Q: The target is 3-hydroxyacyl-CoA dehydrogenase from Protostomia.

Target sequence: MIFSDTPGFIVNRLLVPYLLEAVRMIERGDATAEDIDTAMKLGAGYPMGPIELLDYVGLDTSKYIVDGWKKRYPNEPSFKTSELLNKIVSEGKLGKKTGAGFYNYKK

Starting nanobody, numbered sequentially: QVQLVESGGGSVQAGGSLRLSCAASGNTDFVFAYGWFRQAPGKEREGVAALDLILETPYYADSVKGRFTVSLDNAKNTVYLQMNSLKPEDTALYYCAASDVILLLQPLNKRFYNYWGQGTQVTVSA

Predicted starting complex, target first:
């Protein structure tokens, strides 16, 4: 994995904290997954909201990504792990691929 | 790190077909898109086809739509580019690339790909 100022690094460097903060909003009770995704799609024009994106990536993969960024930037508060994410993964709710994650999917 | 090894290049007459393969190894769990790019002499490397692994959606340059198909064999971690109805203008060095960008909105943009193969030559004679 390349850590530099390339366009791809910049996207992930900003996107990972954004995805984590969306999870933390749910954790704090600030908003529901559906409201967060709707607000970002309608308000900022995202093609997919942050919570549904995590479910599409897979929550086990998402956790592994977050943990990797935290290892590389251990003193950066924006990469703080989420206990909610960890809990959902431990329950085997890994996203769309398992039929449930933050959302429930058909099948 | 992700390692990419292309194969399947060669010479073919116009109207012919070739299938390129790209074997991916290493930390492929972090790959969210594979792309095929090509570079003709004196030209910039351009995106040809890509596969977004999150949305499971292929993307094609206008010049190859309907003629080329990108696909992935997950079990083998191998990406394919099926090239049909080949034209002399398809002559180029073809590269496989991989991206770890989580939400990639421009899948044919080489700037968002961090892992590259060494390329395989495709030559299409008139």
């Amino acid at each position: 994995m390349i850590f530099s100022d390339t366009p791809g690094f910049i996207v992930n460097r900003l996107l990972v904290p954004y995805l984590l903060e969306a999870v933390r909003m749910i954790e704090r009770g600030d908003a529901t997954a559906e409201d967060i995704d709707t607000a970002m799609k309608l308000g900022a024009g995202y093609p997919m909201g942050p919570i549904e994106l995590l479910d599409y990536v897979g929550l086990d993969t998402s956790k592994y990504i977050v943990d990797g960024w935290k290892k590389r930037y251990p003193n950066e508060p924006s990469f703080k792990t989420s206990e909610l994410l960890n809990k959902i993964v431990s329950e085997g709710k890994l996203g769309k691929k398992t039929g449930a994650g933050f959302y429930n999917y058909k099948k | 790190q992700v390692q990419l090894v292309e194969s399947g290049g060669g010479s073919v007459q116009a109207g012919g077909s070739l299938r390129l393969s790209c074997a991916a190894s290493g930390n492929t769990d972090f790959v969210f898109a594979y792309g095929w790019f090509r570079q003709a002499p004196g030209k910039e490397r351009e995106g040809v086809a890509a596969l977004d692994l999150i949305l499971e959606t292929p993307y094609y340059a206008d010049s190859v739509k309907g003629r080329f198909t990108v696909s992935l064999d997950n079990a083998k971690n191998t990406v394919y580019l099926q090239m049909n109805s080949l034209k002399p203008e398809d002559t180029a060095l073809y590269y496989c690339a991989a991206s770890d960008v989580i939400l990639l909105l421009q899948p044919l943009n080489k700037r968002f790909y961090n892992y590259w193969g060494q390329g395989t030559q495709v030559t299409v004679s008139a």

A: All structures and binding outcomes here are computed predictions, and none has been measured.

Q: In the binder's CDR3, V101 contacts target G8 and V11, and L103 contacts target P47 and L53. Is V101F+L103I predicted to be favourable or unfavourable for binding?

A: Strongly unfavourable. No reliable bound arrangement emerges. Phenylalanine may be too bulky against that helix, but either change could be responsible.

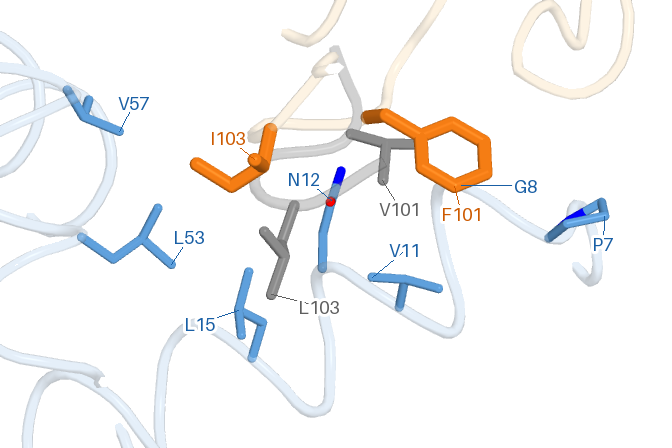
V101F+L103I near target G8, V11 and L53, with old side chains gray, new ones orange and target residues blue. Dashes in these pictures mark polar contacts in a single prediction; the discussion ignores those that don't recur across predictions.

Q: F30 in CDR1 rests on target Y64 and I65, and D100 in CDR3 makes a backbone hydrogen bond to target N12. Does F30I+D100I make a weaker binder?

A: Yes, it is predicted to be weaker. The backbone bond survives and binder N27 gains a hydrogen bond to Y64, but I30 misses I65, perhaps lacking the ring's reach.

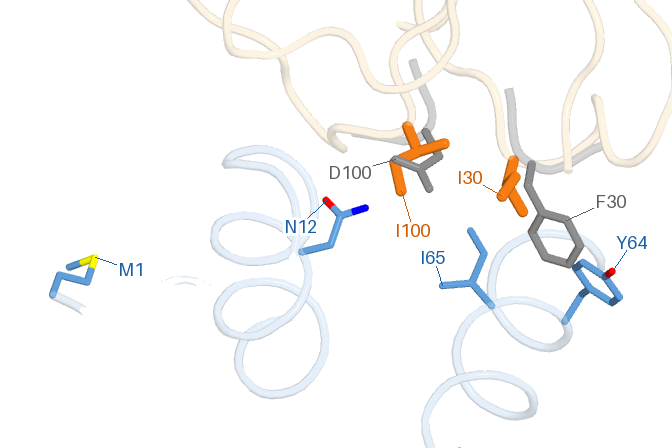
F30I+D100I with target N12, Y64 and I65.

Q: L103 and its CDR3 neighbour L105 both touch target P47. Does L103N+L105E reduce binding?

A: Yes, predicted binding falls. E105 still meets P47, while N103 keeps only target L53. Two polar groups may suit this nonpolar patch poorly.

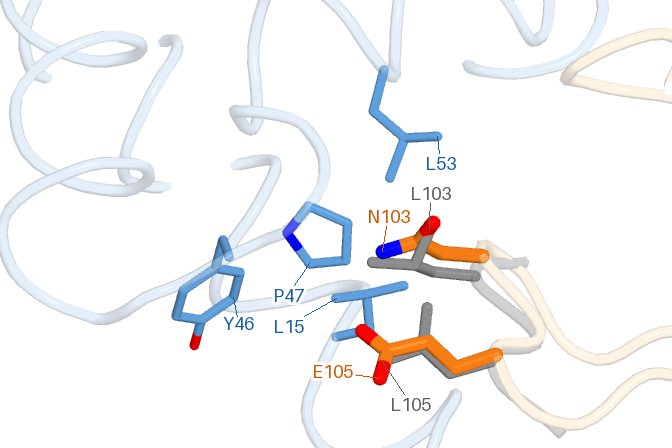
L103N+L105E with target P47 and L53.

Q: L103 spans target P47 and L53, while Y115 in CDR3 has no stable contact. Is L103K+Y115P favourable or unfavourable?

A: Neither; it looks neutral in the prediction. K103 loses P47 but keeps L53, plausibly through its hydrocarbon stem. Gains elsewhere, including a hydrogen bond from binder D100 to the target I2 backbone, may offset the losses. The starting design remains the current lead.

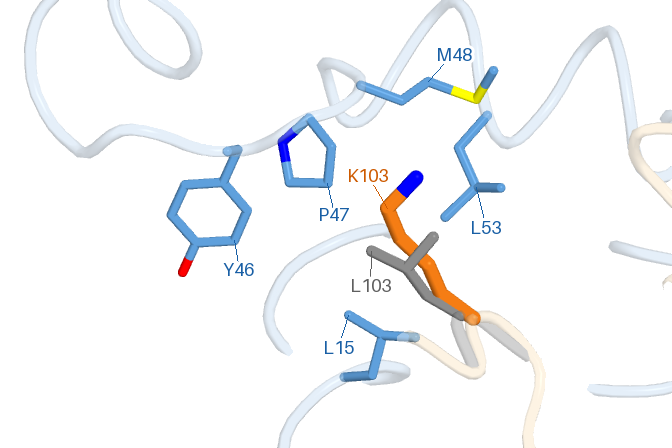
L103K with target P47 and L53.

Q: Returning to F30, on target Y64 and I65, and D100, bonded to target N12, does F30G+D100A weaken the binder?

A: Yes, the model has it weaker. A100 keeps the bond, which needs only its backbone, but G30 has no lasting contact. The missing ring is a plausible cause.

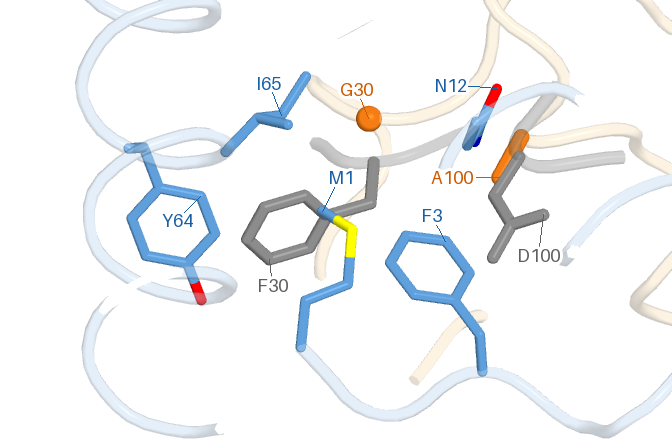
F30G+D100A with target N12, Y64 and I65.

Q: I102 in CDR3 nestles against target N12, L15 and L53, with a backbone hydrogen bond to N12. F30 covers target Y64 and I65. Does F30L+I102R reduce binding?

A: Yes, predicted binding drops sharply, and the binder has no dependable placement. Burying arginine among leucines is probably costly, though F30L may contribute.

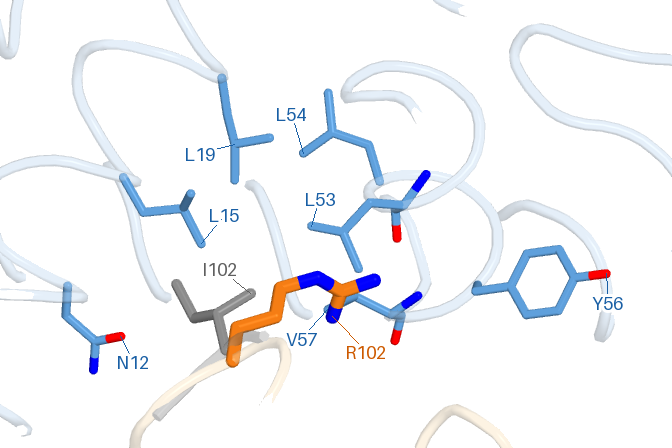
I102R, laid onto the earlier design's pose, with target N12, L15 and L53.

Q: L55 in CDR2 grazes target M48, and D100 bonds to target N12. How does L55I+D100L affect binding?

A: It is predicted to be very unfavourable. No trustworthy complex forms, and the original contacts do not explain so large an effect.

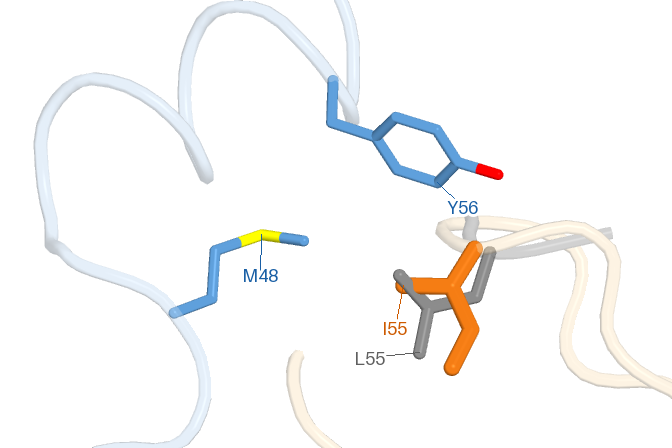
L55I with target M48 and Y56.

Q: F32 in CDR1 lies against target V57, T61 and I65, and L105 against target P47. Is F32T+L105E a weaker binder?

A: Yes, much weaker by prediction, with no settled pose. Threonine probably cannot fill the ring's space. An earlier candidate with L105E still docks, which casts suspicion on F32T without proving it responsible.

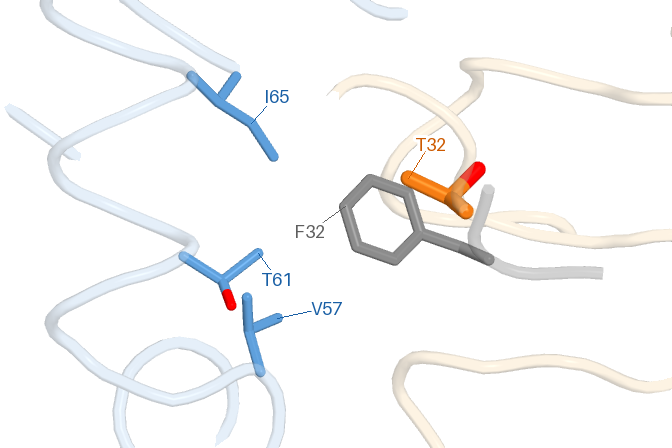
F32T with target V57, T61 and I65.

Q: F30 meets target Y64 and I65, whereas K110 in CDR3 has no regular partner. Does F30G+K110E reduce binding?

A: Yes, computed binding declines. Neither new residue holds a contact. Losing the ring again seems the likeliest reason, although the charge reversal could matter.

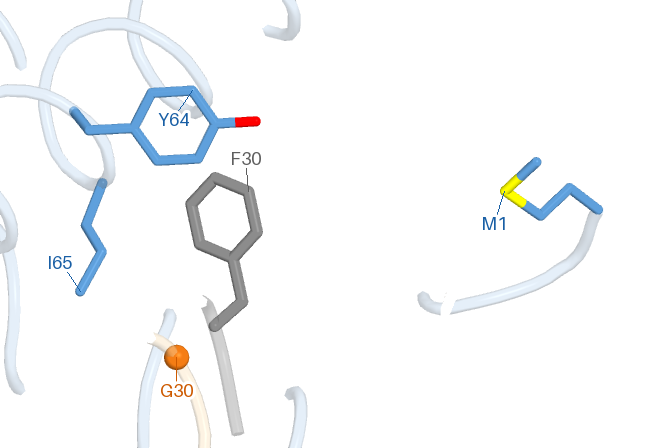
F30G with target Y64 and I65.

Q: L55 only brushes target M48, and L105 sits on target P47. Is L55M+L105A favourable or unfavourable?

A: Favourable in the prediction, and it becomes the current lead. M55 lies against both P47 and M48, while A105 only skims P47. Flexible methionine may reach this loop better, though the changes are not tested separately.

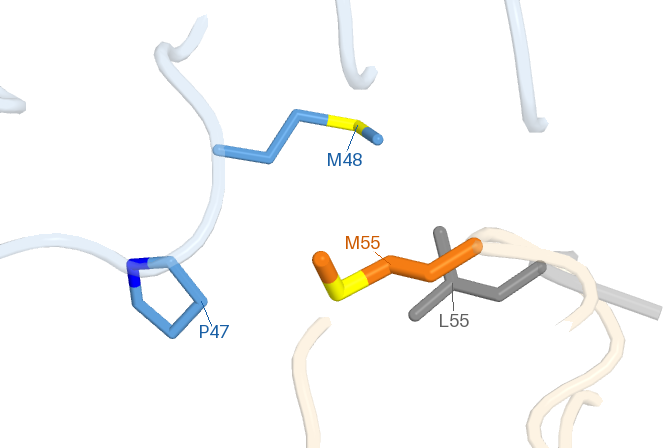
L55M with target P47 and M48.

Q: I102 contacts target N12, L15 and L53, and N114 in CDR3 lightly touches target T6. Does I102V+N114W make the binder weaker?

A: Yes, far weaker in the model, with no credible docking. Valine may underfill its site, or tryptophan may crowd the area around T6.

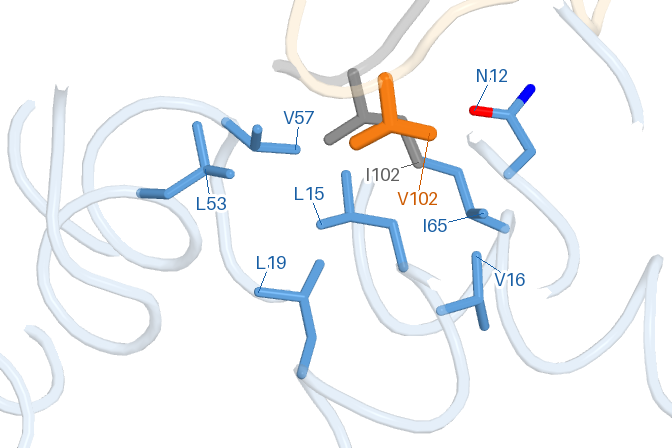
I102V with target N12, L15 and L53.

Q: D29 in CDR1 makes only glancing contact with target T61. Does D29R reduce binding?

A: No, it increases predicted binding and gives the new current lead. R29 forms a salt bridge with target D60, hydrogen-bonds to T61 and leans on target Y64. Binder I102 also reaches target I65. This lone change earns the credit, probably because a long, positive side chain complements D60 where aspartate would repel it.

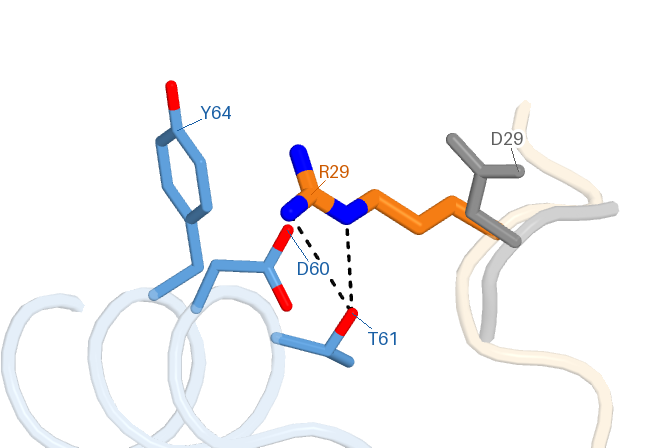
D29R with target D60, T61 and Y64.

Q: D52 in CDR2 has no persistent contact, and N114 just reaches target T6. Is D52S+N114D favourable or unfavourable?

A: It is predicted to be favourable, and both changes pass into the current lead. D114 contacts target I2 and T6, hydrogen-bonding to the latter. S52 makes no steady contact, but nearby binder E56 gains a salt bridge with target K96, and binder I54 meets target M48. The carboxylate may accept T6's hydrogen bond better, or S52 may help CDR2 settle.

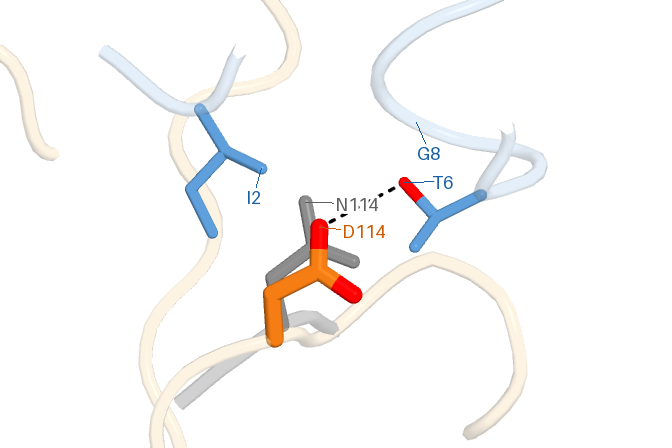
N114D with target I2 and T6.

Q: L103 touches target P47 and L53, and R111 in CDR3 rests on target P7. Does L103W+R111S give a weaker binder?

A: Yes, weaker according to the prediction. W103 adds target M48, but binder I54 loses it, S111 scarcely reaches P7, and binder R29 loses its hydrogen bond to target T61. The large ring may nudge the other loops aside, and serine offers less surface.

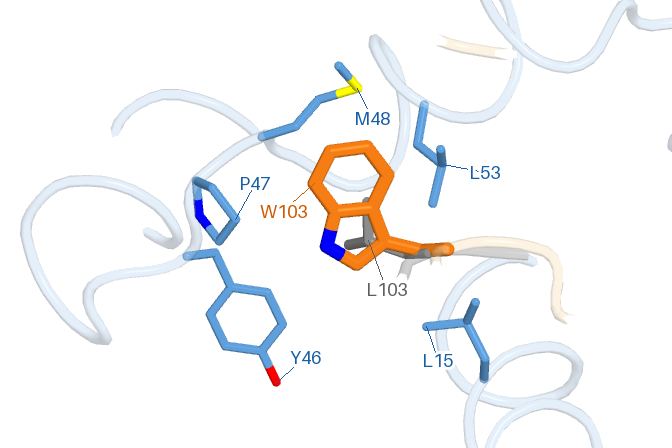
L103W with target P47, M48 and L53.

Q: R29 engages target D60, T61 and Y64, though near the like-charged target K97. L103 covers target P47 and L53. Does R29F+L103I reduce binding?

A: Yes, the predicted reduction is large. F29 still touches T61 and Y64 but cannot make the salt bridge or hydrogen bond. I103 loses its hold, and binder L104 takes over its partners, suggesting that branching near the backbone shifts the loop.

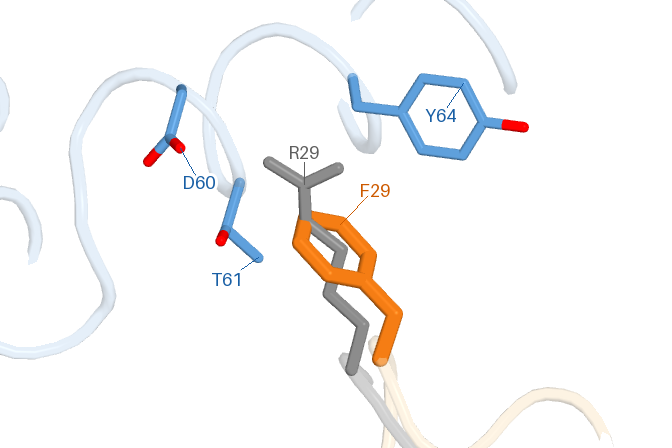
R29F with target D60, T61 and Y64.

Q: M55 lies on target P47 and M48, and I102 now touches target N12, L15, L53 and I65. Is M55T+I102V favourable or unfavourable?

A: Unfavourable, as modelled. T55 merely grazes M48. V102 keeps the backbone bond but no longer presses against N12 or I65, and the salt bridge from binder E56 disappears. Both side chains are probably too short.

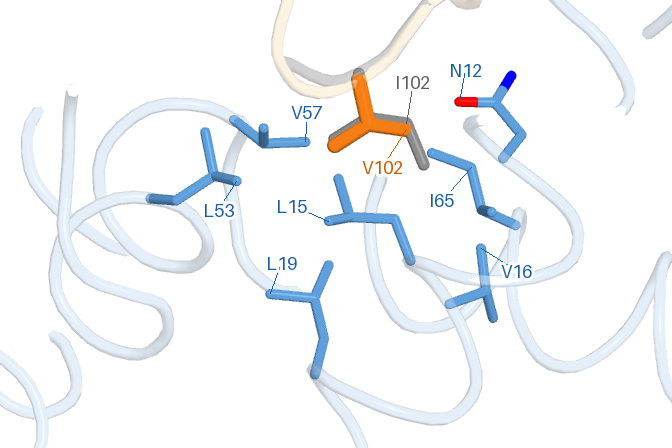
I102V with target N12, L15, L53 and I65.

Q: R29 pairs with target D60, and D100 hydrogen-bonds to target N12 and the I2 backbone. Does R29A+D100E weaken the binder?

A: Yes, binding is expected to weaken. E100 keeps both bonds and adds contact with I2, while A29 only brushes target T61. Binder E56 and D114 also lose their polar links. Removing arginine is the likelier cause, given its benefit alone.

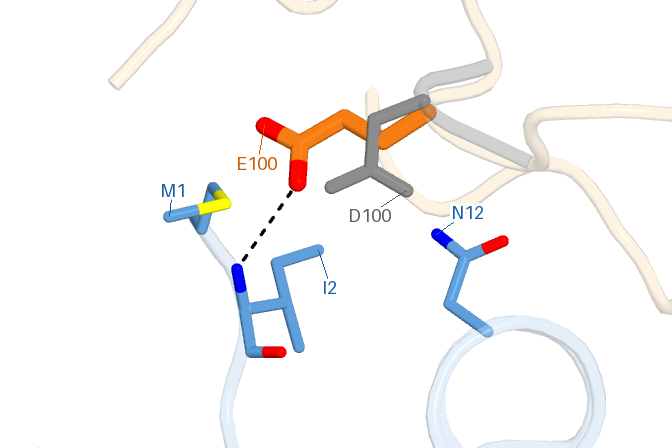
D100E with target M1, I2 and N12.

Q: Which design is best overall?

A: The one carrying D29R+D52S+L55M+L105A+N114D. It has a confidently modelled interface and is predicted to bind far better than the starting design.

Final sequence: QVQLVESGGGSVQAGGSLRLSCAASGNTRFVFAYGWFRQAPGKEREGVAALSLIMETPYYADSVKGRFTVSLDNAKNTVYLQMNSLKPEDTALYYCAASDVILLAQPLNKRFYDYWGQGTQVTVSA

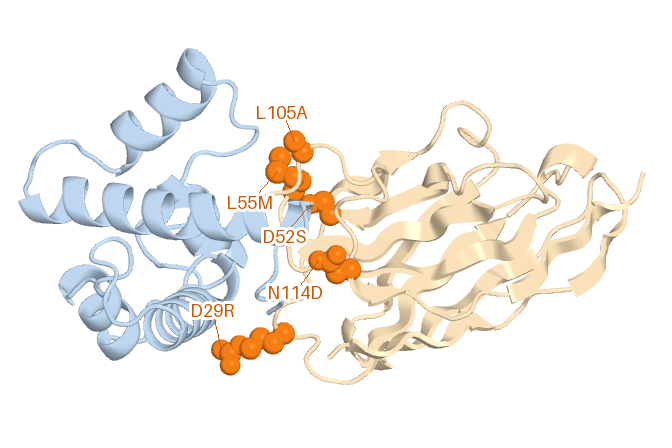
The final complex, with the target pale blue, the binder pale orange and side chains that differ from the start as orange spheres.

Q: What does this target want from a binder?

A: The predictions favour a nonpolar core with polar links around it. Binder F30 and F32 lay rings on the target helix bearing V57, T61, Y64 and I65. Binder V101 and F112 cover the target's P7 to V11 stretch, I102 fits against target L15 and L53, and binder positions 100 and 102 make backbone bonds to target N12. Binder I54, M55 and L103 supply nonpolar surface around target P47, M48 and Y56, although lysine at 103 is tolerated in one pairing and alanine suffices at 105 alongside M55.

At the edges, the clearest preference is arginine at binder position 29, facing target D60. The best design also uses aspartate at 114 for target T6 and glutamate at 56 for target K96.

The predictions argue against losing the rings at 30 and 32, removing R29, shortening or charging 102, adding bulk at 101 or 114, and placing isoleucine or tryptophan at 103. Most of these warnings rest on paired changes, so the blame for any single one is an inference.